# Shaping a minibinder to an acyl carrier protein

A serine at the start of a helix, in an Asp-Ser-Ile motif, is the landmark of this binding site. The target is an acyl carrier protein from Fulvivirga, and in this family such a serine normally bears the phosphopantetheine arm. The binder is a helical miniprotein of 93 residues. All structures and changes in binding described here are computed, and none has been checked by experiment.

Target sequence: MEVENTRQIIQVLKRLIASEQNLALENIQDHNSFFDLGLDSISAVYLMELAENELNIKLTPLDFWDYPTIAQFAEYIFNQNFKR

Starting binder: SREIVERAREAGERIRRRFAAGGGRLARHIRYIIEFLIFILEELVEWGEDELAERIAEALERVESVEDFLEVAKAAIDAFAEAREERRRRAAQ

Backbone model:
Amino acid sequence: MEVENTRQIIQVLKRLIASEQNLALENIQDHNSFFDLGLDSISAVYLMELAENELNIKLTPLDFWDYPTIAQFAEYIFNQNFKR
Amino acid sequence: SREIVERAREAGERIRRRFAAGGGRLARHIRYIIEFLIFILEELVEWGEDELAERIAEALERVESVEDFLEVAKAAIDAFAEAREERRRRAAQ
Repeated sequence: MEVENTRQIIQVLKRLIASEQNLALENIQDHNSFFDLGLDSISAVYLMELAENELNIKLTPLDFWDYPTIAQFAEYIFNQNFKR
Repeated sequence: SREIVERAREAGERIRRRFAAGGGRLARHIRYIIEFLIFILEELVEWGEDELAERIAEALERVESVEDFLEVAKAAIDAFAEAREERRRRAAQ
């Protein structure tokens, strides 16, 4: 996947969350914490696995706790893996 | 100590063989969680939280089903998150 900006990563995360949590995409906001959306610790780890596979990146377990909203996490992923 | 982490690795290998041998999505998820748990155990031991690390390793050694594994994993991750938050709070004072 070619990733040119943080917005593209936000959309990937929203799609994965919507699919795994059975949520309507319009109900998922950039500023939501993963906790607000009903993820618990185990489902968050699963989301990390899915994101690694979709984006072809490597995450560390602490990344999720340090960047707990969709926007924060997406920005971190972009800056670490795609930003020149 | 490192002995706690090694026991957990051995337990993880048994869980992997018993419940995660295939190439299916569930099997990959279980293997991913095992690696996640080893990471947090290494962190706990490094922090000197050997008692918590020991309890997690013992719980992993007693896993007999996928449901047991997921319950142990959730409890371990929750306990790790709490320990990390407490450590950060103390460092801020």

The binder's helix 2 lies along the target's Ile42, Val45, Tyr46, Met48, Glu49 and Glu52, and reaches Glu20 and Pro61. Its helix 4 meets the landmark Ser41, along with Asp40, Leu62, Trp65 and Asp66. Each candidate makes one substitution in the current lead, which at first is the starting binder.

## Candidate 1: Ile40 to Leu

After the substitution of Ile40 to Leu, the binder is predicted to bind much as before. Ile40, on helix 2, has no steady contact with the target, and leucine only grazes the target's Pro61. Elsewhere, the binder's Arg25 loses its salt bridge to Glu20. Exchanging similar hydrophobic side chains at the margin seems to matter little, and the lead is unchanged.

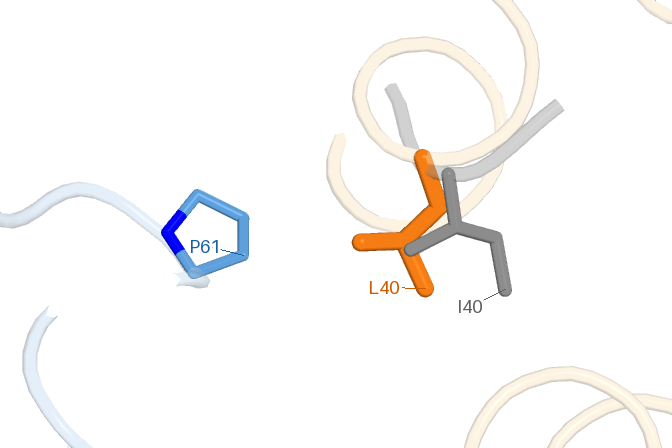
Ile40 to Leu near the target's Pro61, with the old side chain gray, the new one orange and target residues blue. Here and below, any dashes link polar atoms that lie close in one sampled model; the text goes by what most predictions agree on, which may be fewer bonds.

## Candidate 2: Arg25 to Glu

The Arg25 to Glu variant is expected to bind about as well as the current lead. On helix 2, arginine forms a salt bridge with the target's Glu20 and both rests against and hydrogen-bonds to Tyr46. Glutamate keeps only the hydrogen bond. That the charge can be reversed suggests the salt bridge contributes little, as is common for exposed ion pairs. Arg25 stays.

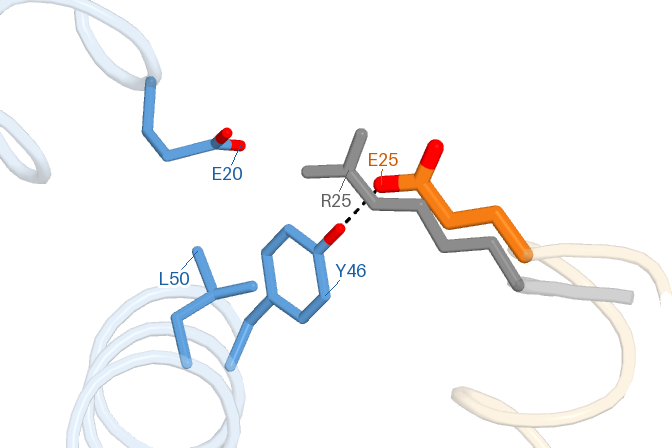
Arg25 to Glu, with the target's Glu20, Tyr46 and Leu50.

## Candidate 3: Ile33 to Leu

For the binder carrying Ile33 to Leu, predicted association is on par with the current lead. Isoleucine at this helix 2 position touches the target's Ile42. Leucine, branching farther from the backbone, reaches Val45 as well, and the binder's Lys74 gains a salt bridge to Asp40. These added contacts bring no clear advantage, so the substitution is not kept.

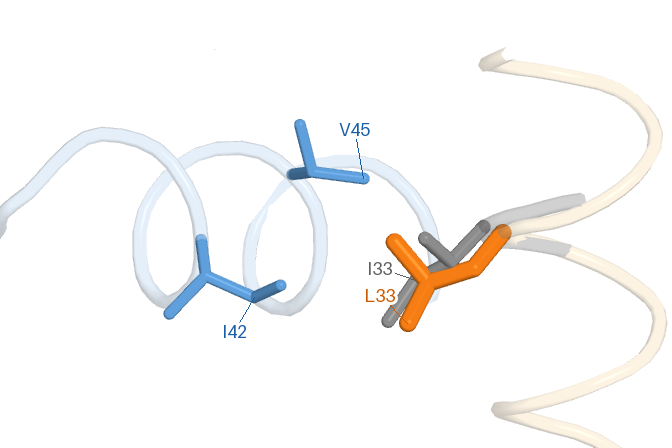
Ile33 to Leu, with the target's Ile42 and Val45.

## Candidate 4: His29 to Phe

With His29 changed to Phe, the binder is predicted to bind more tightly. Histidine, on helix 2, lies against the target's Tyr46 and hydrogen-bonds to Glu49. Phenylalanine gives up that bond but spreads over Ile42, Val45 and Tyr46. Covering this hydrophobic patch with a nonpolar ring is probably worth more than a hydrogen bond that water can replace. This candidate becomes the current lead.

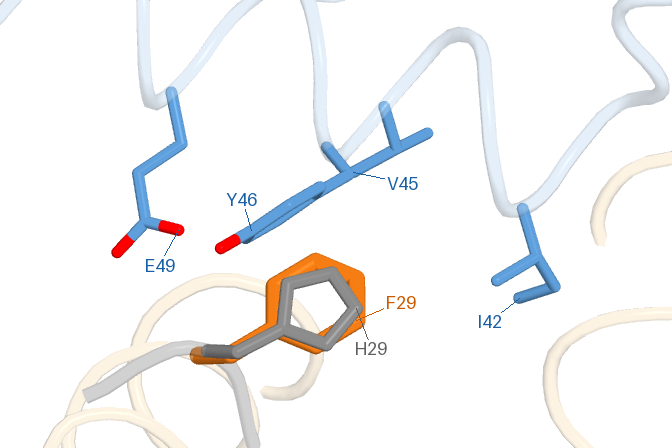
His29 to Phe, with the target's Ile42, Val45, Tyr46 and Glu49.

## Candidate 5: Ala81 to Ile

The Ala81 to Ile variant is computed to bind the target better. Both side chains, projecting from helix 4, contact the target's Trp65, but alanine offers only a methyl group. Isoleucine presumably covers more of the broad indole ring, enough to outweigh the lost contact between the binder's Phe36 and Met48. Ile81 joins Phe29 in the current lead.

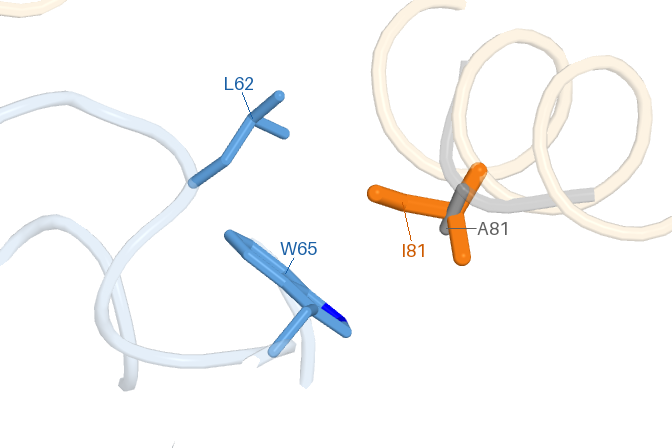
Ala81 to Ile, with the target's Leu62 and Trp65.

## Candidate 6: Phe39 to Tyr

With Phe39 to Tyr, the modelled association matches that of the current lead. Either ring on helix 2 sits against the target's Pro61 and Leu62. The added hydroxyl finds no hydrogen-bonding partner on the target, so the shared ring appears to do the work. Phe39 is retained.

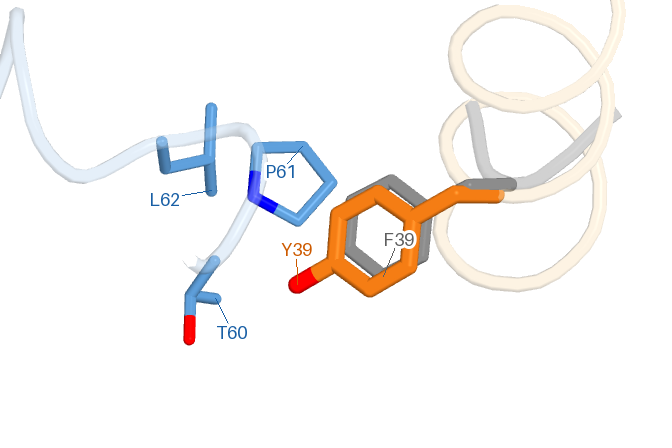
Phe39 to Tyr, with the target's Thr60, Pro61 and Leu62.

## Candidate 7: Arg84 to Tyr

After Arg84 is changed to Tyr, binding is expected to stay about the same. Arginine, on helix 4, leans on the target's Leu62 and forms a salt bridge with Asp66. Tyrosine touches both and hydrogen-bonds to Asp66, while the binder's Phe36 regains Met48. A positive charge seems unnecessary here, but with no predicted gain the lead keeps Arg84.

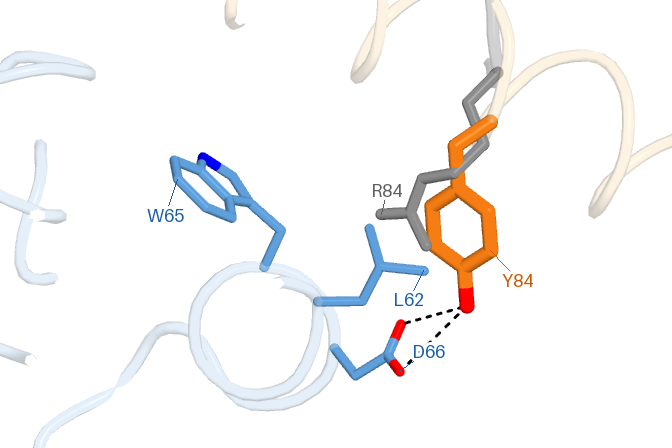
Arg84 to Tyr, with the target's Leu62, Trp65 and Asp66.

## Candidate 8: Asp78 to Ser

The Asp78 to Ser variant is predicted to bind far worse. Aspartate, on helix 4, hydrogen-bonds to the target's Ser41, whereas the shorter serine makes no steady contact. The binder's Lys74 trades its packing against Asp40 for a salt bridge, which does not make up the loss. A carboxylate is a strong hydrogen-bond acceptor, and this one probably anchors helix 4 at the landmark serine. Asp78 stays.

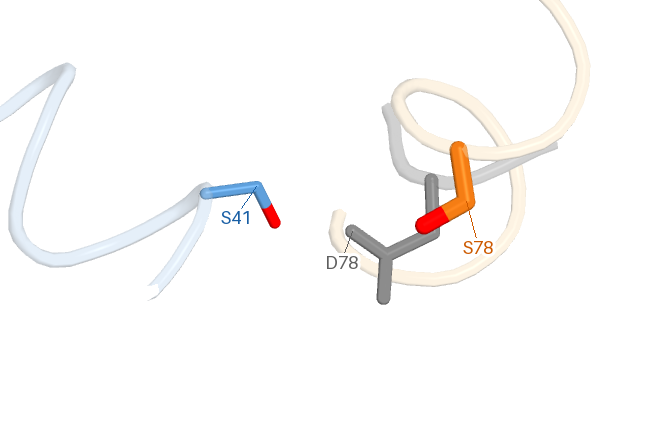
Asp78 to Ser, with the target's Ser41.

## Candidate 9: Lys74 to Gln

For the binder carrying Lys74 to Gln, computed association is level with the current lead. Lysine, on helix 4, lies along the target's Asp40 and Ile42. Glutamine keeps both, adds Ser41, and hydrogen-bonds to that serine and to the backbone of Ile42. The new bonds may only repay the cost of removing water from these polar groups. Lys74 remains.

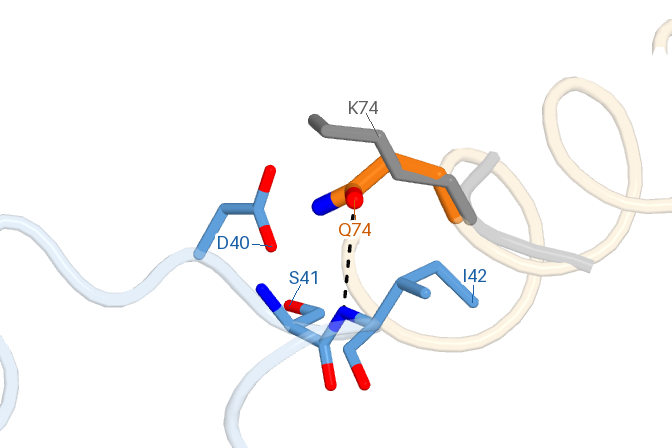
Lys74 to Gln, with the target's Asp40, Ser41 and Ile42.

## Candidate 10: Arg84 to Ala

After the substitution of Arg84 to Ala, the binder is predicted to bind as before. Alanine still touches the target's Leu62 but cannot form the salt bridge with Asp66. On helix 2, Phe36 exchanges Trp65 for Met48, and Phe39 loses Leu62. Together with the tyrosine result, this suggests that position 84 needs neither charge nor bulk, perhaps because the binder's Arg88 also pairs with Asp66. The lead is unchanged.

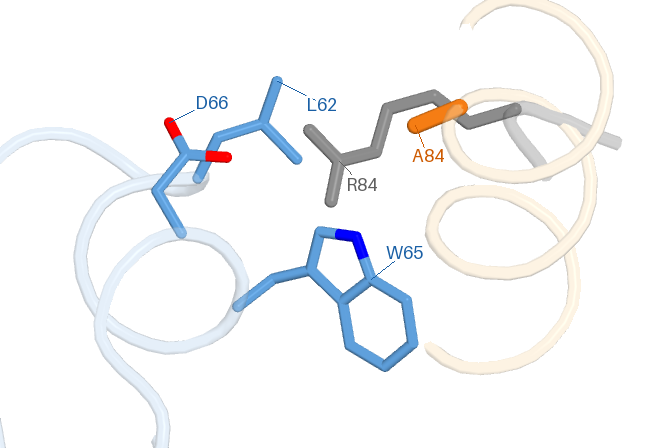
Arg84 to Ala, with the target's Leu62, Trp65 and Asp66.

## Candidate 11: Ile77 to Phe

The Ile77 to Phe variant is expected to bind the target less well. Isoleucine, on helix 4, fits against the target's Ser41 and Trp65. Phenylalanine keeps Ser41 but leaves Trp65 for Ile42 and Val45. Both side chains are hydrophobic, so the likely problem is shape: the ring abandons the tryptophan for a patch that helix 2 already covers. Ile77 is retained.

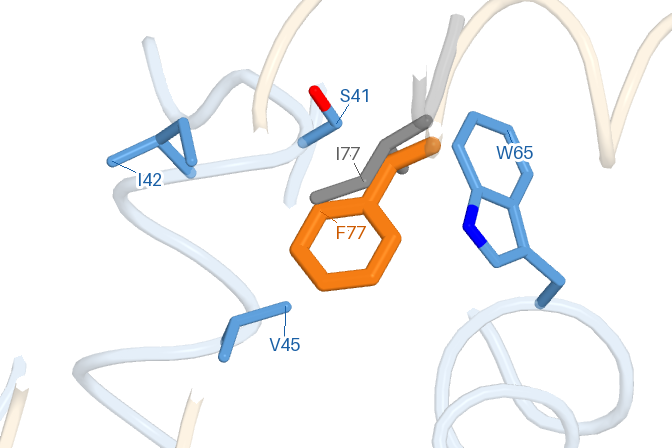
Ile77 to Phe, with the target's Ser41, Ile42, Val45 and Trp65.

## Candidate 12: Ile33 to Leu

For the binder now carrying Ile33 to Leu, predicted association is favored over the current lead. In this lead, isoleucine only brushes the target's Ile42 and Val45, while leucine settles against both. The same substitution was neutral in Candidate 3, before Phe29 and Ile81 were present. Phe29, one helical turn away on the same patch, may have changed the fit, although its influence cannot be separated from that of Ile81. Leu33 is carried forward.

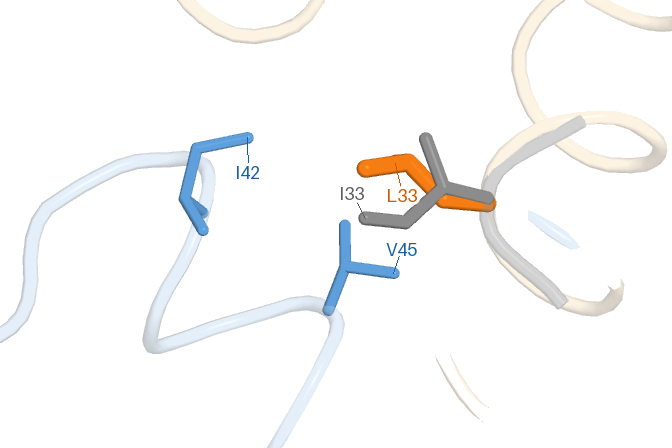
Ile33 to Leu, with the target's Ile42 and Val45.

## Candidate 13: Tyr32 to Asn

With Tyr32 changed to Asn, predicted binding is little altered. Tyrosine, on helix 2, lies across the target's Val45, Glu49 and Glu52 and hydrogen-bonds to Glu52. Asparagine just skims Val45 and Glu49, while the binder's Phe36 picks up Leu62. The contacts do not readily explain why so large a loss is tolerated. The lead keeps Tyr32.

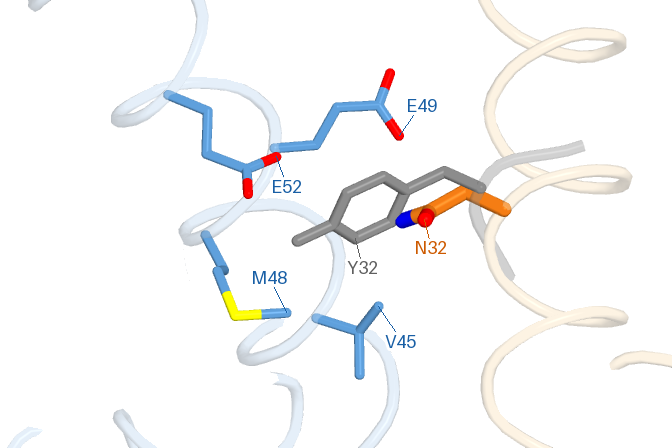
Tyr32 to Asn, with the target's Val45, Met48, Glu49 and Glu52.

## Candidate 14: Leu33 to Gly

The Leu33 to Gly variant is computed to bind far worse. Leucine covers the target's Ile42 and Val45, and glycine makes no steady contact. The binder's Lys74 also loses Asp40, though Arg25 comes to rest against Tyr46. Removing the side chain probably leaves a cavity over the hydrophobic patch, and glycine's flexibility may weaken helix 2 as well. Leu33 stays.

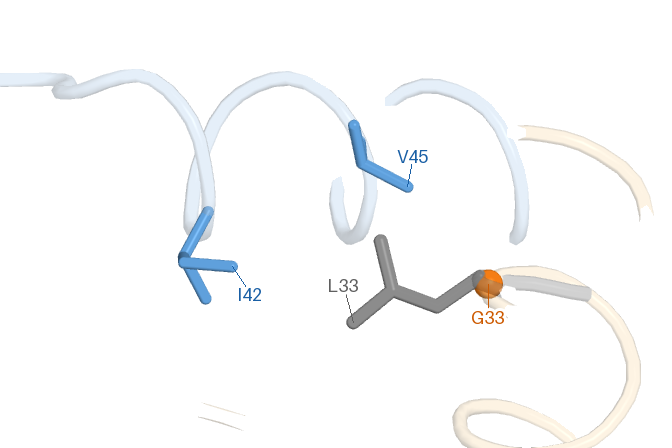
Leu33 to Gly, with the target's Ile42 and Val45.

## Candidate 15: Ala73 to Val

With Ala73 to Val, the modelled association is disfavored relative to the current lead. Alanine, on helix 4, lightly touches the target's Ile42. Valine makes fuller contact, but the binder's Leu33 loses Ile42, Phe36 loses Trp65 and Lys74 loses Asp40. The branched side chain seems to act as a wedge, gaining its own contact at the expense of others. Ala73 is retained.

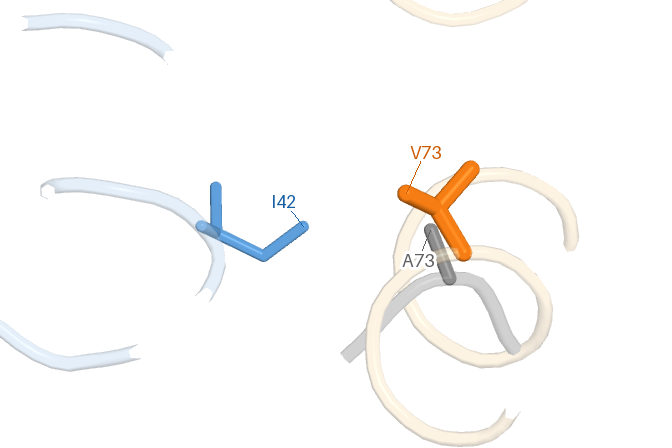
Ala73 to Val, with the target's Ile42.

## Candidate 16: Ile77 to Gln

After the substitution of Ile77 to Gln, the binder is predicted to bind much more loosely. Isoleucine lies against the target's Ser41 and Trp65, but the variant yields no reliable model of the complex, so its contacts are unknown. A polar amide is plausibly costly to bury here. Taken with the phenylalanine result, this suggests a need for both nonpolar character and the proper shape. Ile77 stays.

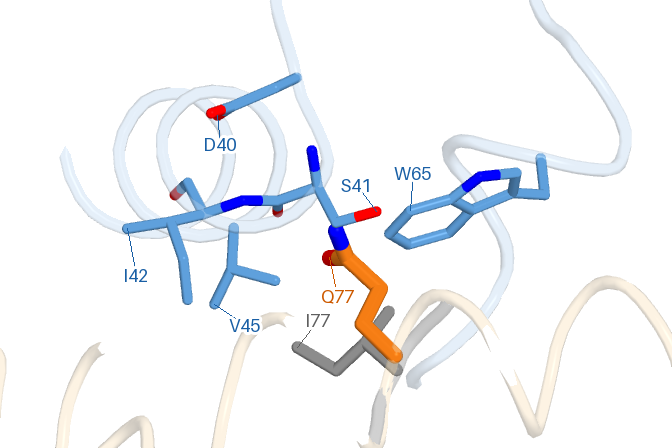
Ile77 to Gln laid onto the earlier design's pose, with the target's Asp40, Ser41, Ile42, Val45 and Trp65.

## Candidate 17: Ala73 to Pro

The Ala73 to Pro variant is expected to bind the target far worse. Like valine, proline presses on the target's Ile42, which alanine only grazes, and again the binder's Leu33 loses Ile42 and Lys74 loses Asp40. Crowding may explain both results. Proline also lacks the backbone NH needed within a helix, which could account for its larger penalty. The lead keeps Ala73.

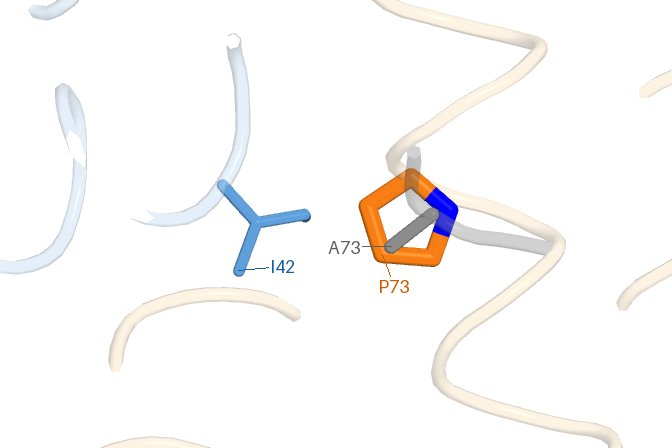
Ala73 to Pro, with the target's Ile42.

## Candidate 18: Arg28 to Ala

For the binder carrying Arg28 to Ala, predicted association is comparable to the current lead. Both residues, on helix 2, make only glancing contact with the target's Glu49, so arginine has no salt bridge to lose. The binder's Leu33 slips from Val45 without evident cost. Position 28 appears peripheral, and the substitution is not kept.

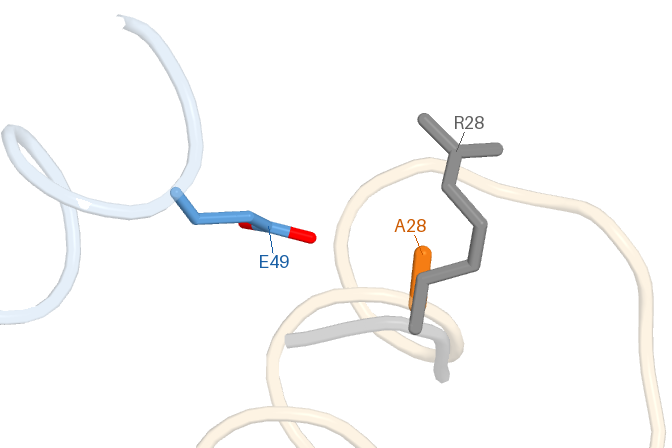
Arg28 to Ala, with the target's Glu49.

## The final design

The best design overall is Candidate 12, which combines His29 to Phe, Ala81 to Ile and Ile33 to Leu. It is predicted to bind far better than the starting binder, and its interface is modelled with confidence.

Final binder: SREIVERAREAGERIRRRFAAGGGRLARFIRYLIEFLIFILEELVEWGEDELAERIAEALERVESVEDFLEVAKAAIDAFIEAREERRRRAAQ

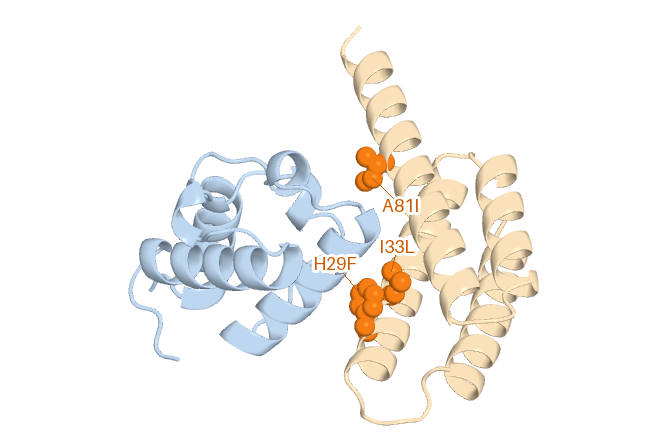
The final complex, with the target pale blue, the binder pale orange and the side chains that differ from the start as orange spheres.

## What this target wants from a binder

The predictions favor hydrophobic coverage of two areas. The target's Ile42, Val45 and Tyr46 are best served by phenylalanine at binder position 29 and leucine at 33. Its Trp65 suits branched aliphatic side chains, with isoleucine at both 77 and 81. The binder's Phe36 and Phe80 extend the nonpolar surface toward Pro61 and Leu62, though neither is varied here.

Among the polar contacts tested, the one the predictions clearly favor keeping is the hydrogen bond from the binder's Asp78 to the target's Ser41. Binder positions 25, 28, 32, 39, 40, 74 and 84 tolerate the single substitutions tried, and adding or removing their polar contacts has little computed effect.

The models argue against emptying position 33, shortening Asp78 to serine, or placing an aromatic ring or polar amide at 77. They also favor a small, helix-friendly alanine at 73, where valine and proline appear to crowd the target's Ile42. Added bulk is predicted to help where it covers hydrophobic surface without displacing the neighboring side chains.